# Designing a minibinder against an Oscillospiraceae helix-turn-helix protein

The target is a helix-turn-helix protein from Oscillospiraceae, possibly one domain of a longer chain.

Target sequence: MSNKISEENERYMQNLLCNIRLLRLEAGLSVKEMANIVGMEESLLLRLEAGEQADEFDSGHIFRYCHYFHVHPNELFGGWPIRRNAPPEP

Its site combines helical residues, including Tyr12, Met13, Ile62, Phe63 and Phe77, with a loop running from Gln53 to Asp58. A 68-residue minibinder faces it with two helices and nearby loops.

Starting binder: EEDEEDEVKPILAFLKFQFPLRKKSGKTKEELKEEVEKEYELWSKFFPNKDEVEEAFDILLELIEELQ

In silico complex, binder last:
Amino acid sequence: MSNKISEENERYMQNLLCNIRLLRLEAGLSVKEMANIVGMEESLLLRLEAGEQADEFDSGHIFRYCHYFHVHPNELFGGWPIRRNAPPEP
Amino acid sequence: EEDEEDEVKPILAFLKFQFPLRKKSGKTKEELKEEVEKEYELWSKFFPNKDEVEEAFDILLELIEELQ
Repeated sequence: MSNKISEENERYMQNLLCNIRLLRLEAGLSVKEMANIVGMEESLLLRLEAGEQADEFDSGHIFRYCHYFHVHPNELFGGWPIRRNAPPEP
Repeated sequence: EEDEEDEVKPILAFLKFQFPLRKKSGKTKEELKEEVEKEYELWSKFFPNKDEVEEAFDILLELIEELQ
């Protein structure tokens, strides 16, 4: 019926794409600036932030997000907010 | 199984999405297996449970063998 593992993996990917967009927005960076920081084409980042999976997205990009924002990779796959930028929860 | 192997699940999920896309983009299975080695080296630096990382990448190798 449903592929439970596939649904979990889709949630991880959705979280990843949402979190990289939210990190950028919280930092006040343009898409162009963020793309330069993580070493990707601006067009690739635009596609990723629109929710599109692209074969050009790789672990090196993820590591640069983690390095720039000082977060562990698992935090990028989790729900917002991420520890470093999270306001206190109500 | 159990416990707190959550640390590798997200990377495994990411790679399970990326490798089929890369295959469709023209990569051969041989090229994908070389990429798995590079991914293993990169992610092993972040995760303290090396057995867990190795098991996850064995799963990825099996997935690659099944790709068209």

All structures and binding effects here are inferred by computation, not observed. Each design makes a substitution in the template, the best binder so far, and is compared with it.

## Across the binder's helices

Problem: What does Gln18Met do in the binder's first helix?

Solution: It brings a large predicted loss, and the complex can no longer be modelled reliably. Gln18 hydrogen-bonds to target Gln53 and to the backbone of target Ala54 and Phe57. Methionine is similar in length but lacks the amide, which probably secures this loop.

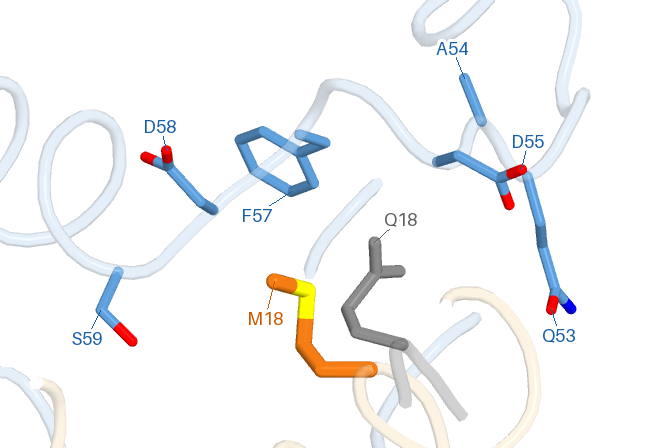
Gln18Met near target Gln53, Ala54 and Phe57, with the old side chain gray, the new one orange and target residues blue. Throughout, dashed lines are the polar contacts of just the one model drawn; some don't hold up in repeat predictions, and the text doesn't count them.

Problem: How does Leu42Thr, in the second helix, compare?

Solution: Predicted binding is about the same, and the template stays. Leucine rests against target Phe63, which the shorter threonine only grazes. That contact seems to contribute little.

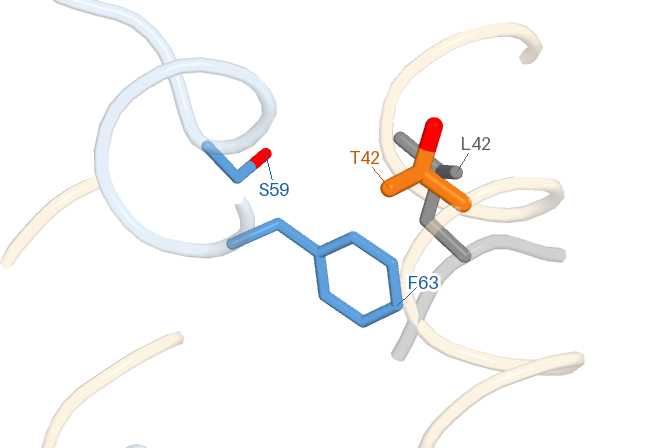
Leu42Thr beside target Ser59 and Phe63.

Problem: What follows from Phe14Asn in the first helix?

Solution: The design is predicted to bind far more weakly, with no dependable placement on the target. Phe14 nestles among target Met13, Leu16, Phe57, Asp58, Ile62 and Phe77. A small, polar asparagine would probably leave this largely hydrophobic pocket underfilled.

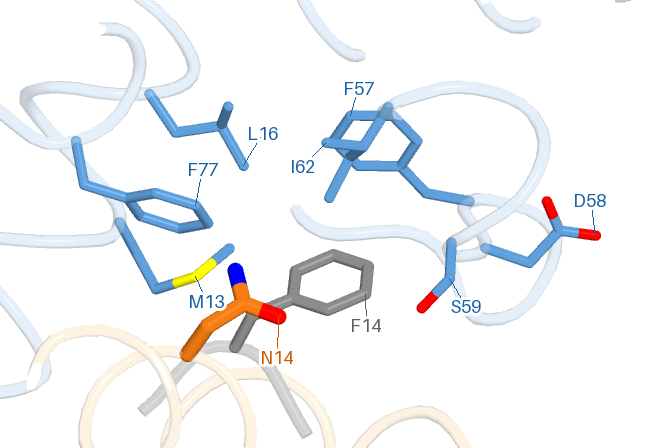
Phe14Asn, laid onto the earlier design's pose, among target Met13, Leu16, Phe57, Ile62 and Phe77.

Problem: What happens when Lys9Asp reverses a charge early in the first helix?

Solution: The predicted loss is large, and the binding geometry becomes uncertain. Lys9 forms a salt bridge with target Glu8 and lies against target Tyr12. Aspartate likely turns attraction into repulsion while offering the ring less surface.

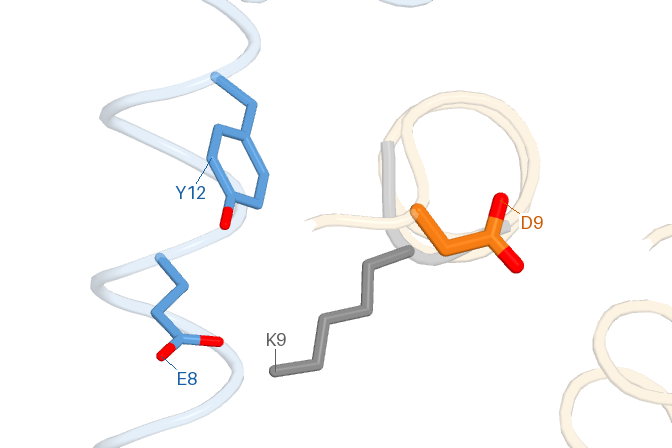
Lys9Asp near target Glu8 and Tyr12.

## The rim and the N-terminus

Problem: What about Lys45Glu, a charge reversal in the second helix?

Solution: This gives a predicted gain and becomes the template. Lysine had no consistent partner, whereas glutamate lies against target His67 and hydrogen-bonds to it. A carboxylate readily accepts a hydrogen bond from histidine, which may explain the gain.

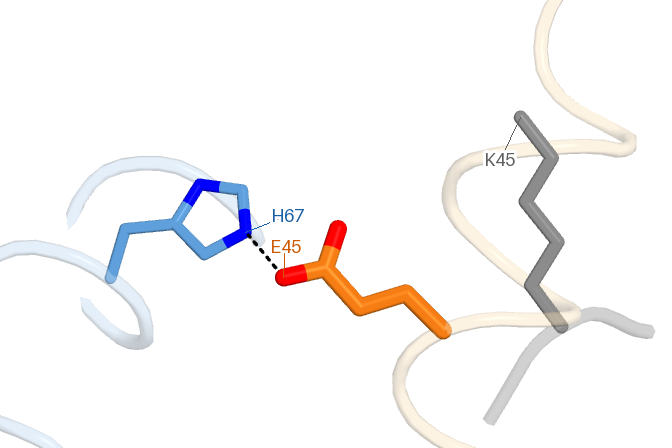
Lys45Glu beside target His67.

Problem: How does Phe17Ile affect the first helix's fit?

Solution: The design is predicted to bind more tightly, and Ile17 is carried forward alongside Glu45. In the template, phenylalanine touches target Met13 and Gln53; isoleucine keeps Met13 and meets target Asn9 instead. The compact, branched side chain may sit more comfortably against that target helix.

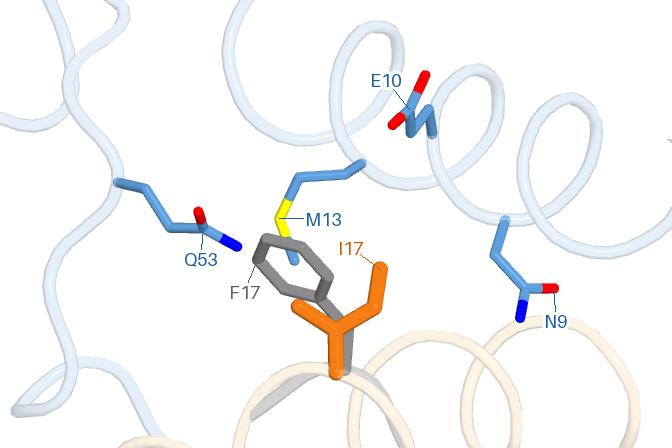
Phe17Ile with target Asn9, Glu10, Met13 and Gln53.

Problem: What does Glu2Leu do in the N-terminal loop?

Solution: The result is a predicted gain, so Leu2 joins the template. Neither side chain holds a lasting contact with the target, and the contacts leave this result unexplained.

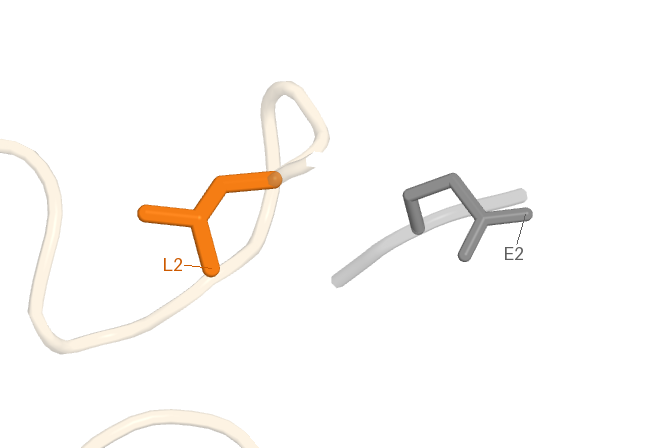
Glu2Leu, with the old binder laid onto the new pose and no target residue near enough to draw.

## The second helix

Problem: How does Leu42Thr fare in the template carrying Glu2Leu + Phe17Ile + Lys45Glu?

Solution: Predicted binding is essentially unchanged, and Leu42 stays. This time threonine retains the packing against target Phe63, and binder Arg22 gains a salt bridge to target Asp58. The position appears to tolerate a smaller, more polar residue.

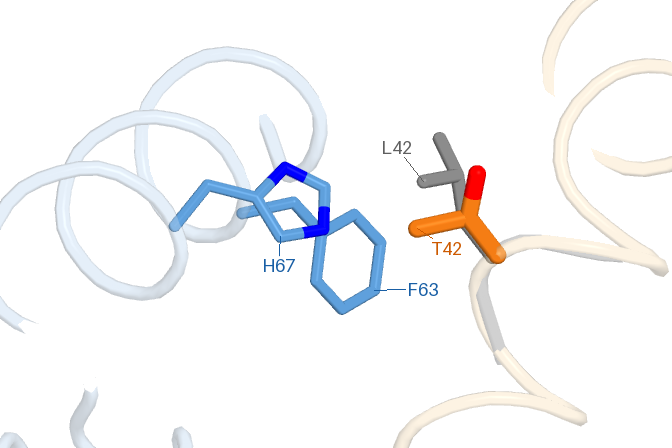
Leu42Thr near target Phe63 and His67.

Problem: What is the effect of reversing a charge with Glu39Arg?

Solution: The prediction stays about level, so the template stands. Arginine preserves glutamate's hydrogen bond to target Ser59 and adds a salt bridge to target Asp58, as does binder Arg22. However, binder Glu35 now approaches the like-charged Asp58, and binder Leu21 leaves target Gln53. These changes may cancel.

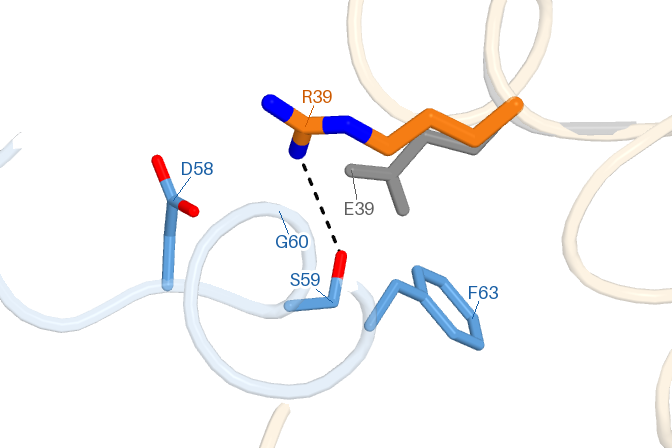
Glu39Arg beside target Asp58, Ser59 and Phe63.

## The N-terminal loop and first helix

Problem: What happens when Glu7Ala shortens a side chain in the N-terminal loop?

Solution: There is a predicted loss, and Glu7 stays. The backbone hydrogen bond from position 7 to target Asn74 disappears. Binder Glu1 and Leu2 find new contacts, but binder Pro10 loses target Tyr12, and binder Ile11 loses target Phe63 and Phe77. Glutamate may help position the start of the helix.

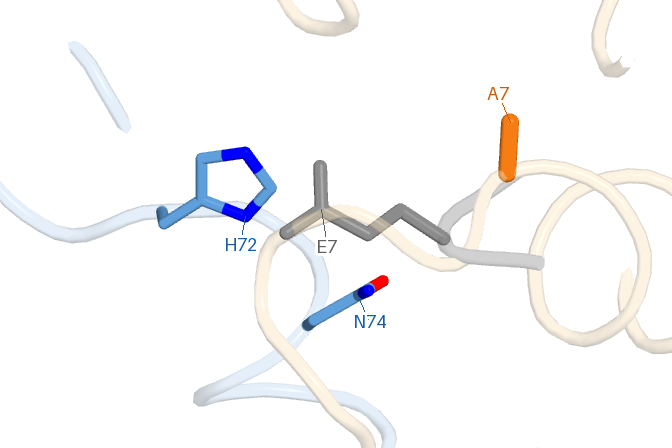
Glu7Ala near target His72 and Asn74.

Problem: How does Leu21Lys fare opposite the target's Asp55 loop?

Solution: It is predicted to bind much more weakly and is set aside. Leucine's packing against target Gln53 and Asp55 gives way to a salt bridge with Asp55. The second helix gains some contacts, but binder Ile11, Ala13 and Phe14 lose target Phe63, Asn9 and Leu16, respectively. An exposed ion pair apparently cannot repay that disturbed packing.

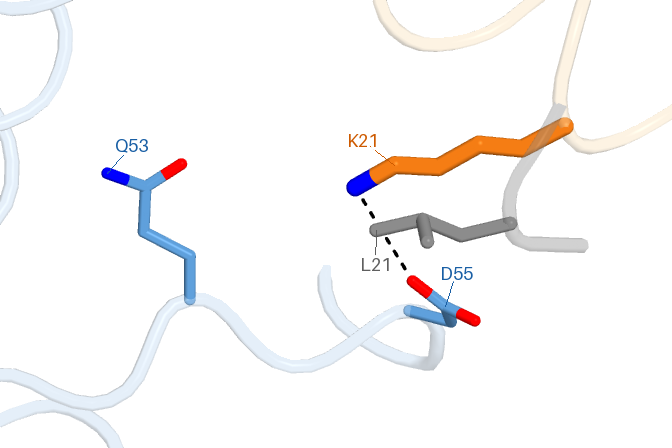
Leu21Lys beside target Gln53 and Asp55.

Problem: What does Phe14Met do in the hydrophobic pocket?

Solution: It produces a predicted loss, so Phe14 remains. Methionine keeps most of the ring's neighbours but misses target Leu16, while binder Leu21 loses target Gln53. Despite new packing by binder Ile11 and Gln18, a flexible chain seems to fill the pocket less well than a flat ring.

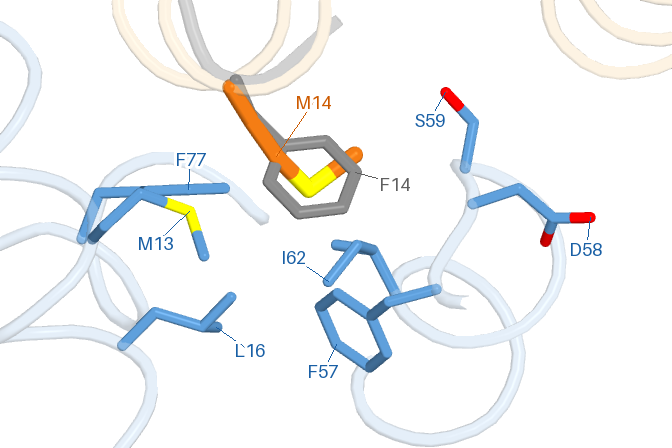
Phe14Met among target Met13, Leu16, Phe57, Ile62 and Phe77.

Problem: What about Glu7Met, a long, uncharged side chain in the N-terminal loop?

Solution: A large predicted loss leaves the template as it is. Methionine keeps the backbone hydrogen bond to target Asn74 and also packs against it. Yet binder Ile11 loses target Phe63, and binder Phe46 loses target Cys66 and His67, although binder Leu2 and Trp43 gain contacts. Since alanine also does worse, glutamate's charge or polarity may matter beyond the backbone bond.

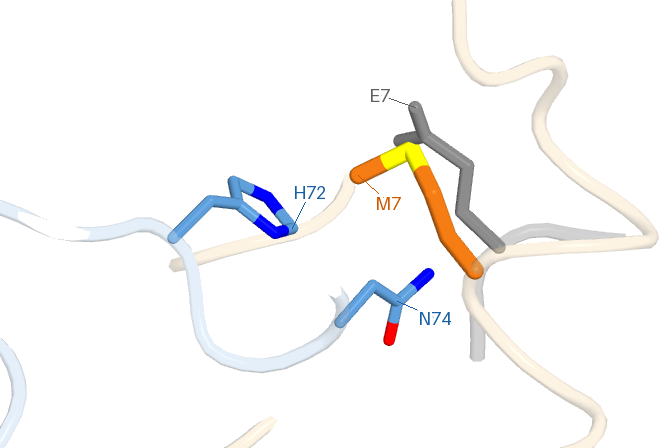
Glu7Met near target His72 and Asn74.

## The binder's aromatic contacts

Problem: What does Phe47Asn do in the loop after the second helix?

Solution: The design is predicted to bind far more weakly and is not kept. Phenylalanine lies against target Pro73, a favorable pairing of rings, while asparagine finds no stable partner. Binder Ile11 now reaches Pro73, apparently without compensating.

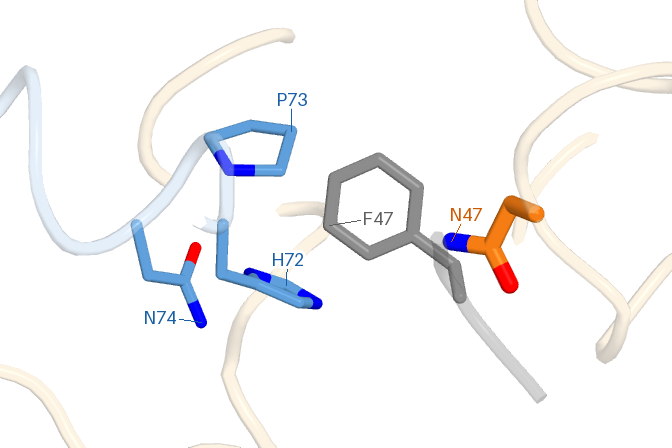
Phe47Asn beside target His72, Pro73 and Asn74.

Problem: How does the hydrophobic substitution Phe47Leu compare with the template?

Solution: It too gives a large predicted loss, and Phe47 stays. Leucine misses target Pro73 and only brushes target His72. Binder Phe46 also loses target Cys66, though binder Trp43 gains target Ser59. Together with asparagine, this suggests that the position needs the ring's reach and flat face.

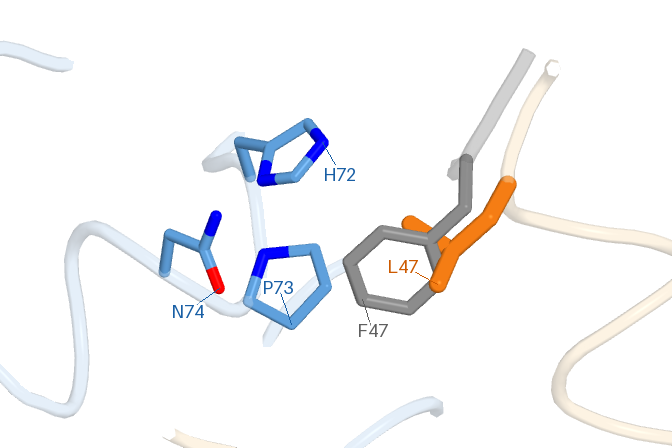
Phe47Leu beside target His72, Pro73 and Asn74.

Problem: What happens when Phe14Trp puts a larger ring in the pocket?

Solution: Binding is predicted to be much weaker, so the template is retained. Tryptophan keeps all of phenylalanine's neighbours and adds target Ser59, so lost contacts do not explain the result. The indole may crowd the pocket; with asparagine and methionine also losing, a close match to phenylalanine's shape seems important.

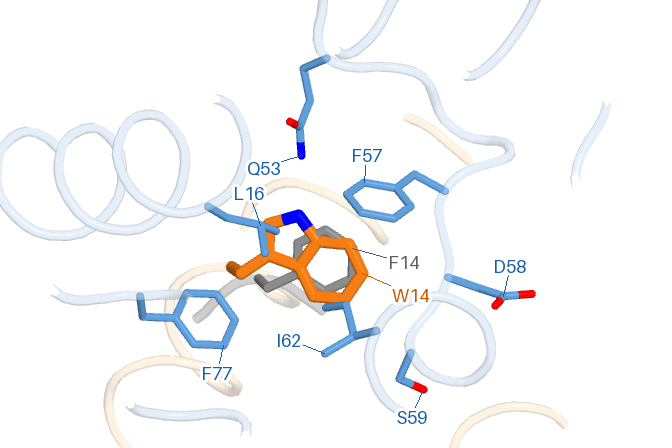
Phe14Trp among target Leu16, Phe57, Ser59, Ile62 and Phe77.

## The whole interface

The best design carries Glu2Leu + Phe17Ile + Lys45Glu. It is predicted to bind far more tightly than the starting binder, with a confidently modelled interface. The contact between binder Glu45 and target His67 does not persist in this model, so that explanation remains tentative.

Final binder: ELDEEDEVKPILAFLKIQFPLRKKSGKTKEELKEEVEKEYELWSEFFPNKDEVEEAFDILLELIEELQ

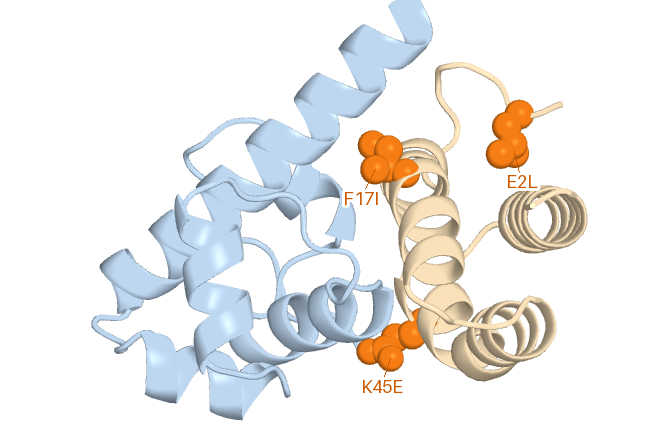
The final complex, with the target pale blue, the binder pale orange and side chains that differ from the start as orange spheres.

The predictions favor a binder anchored by Phe14 in the pocket lined by target Met13, Leu16, Phe57, Ile62 and Phe77, and by Phe47 against target Pro73. They favor an amide at binder position 18 for the target loop's backbone, lysine at 9 opposite target Glu8, and compact hydrophobic side chains at 17 and 21. Glutamate is preferred at 7 and 45, and leucine at 2 for reasons the contacts do not reveal. Binder Pro10, Ile11, Trp43 and Phe46 add packing but were not varied, while positions 39 and 42 tolerate the alternatives tried.

The predictions argue against resizing the ring at 14, removing the ring at 47, placing an acid at 9, stripping polarity from 7 or 18, and trading the packing at 21 for a salt bridge.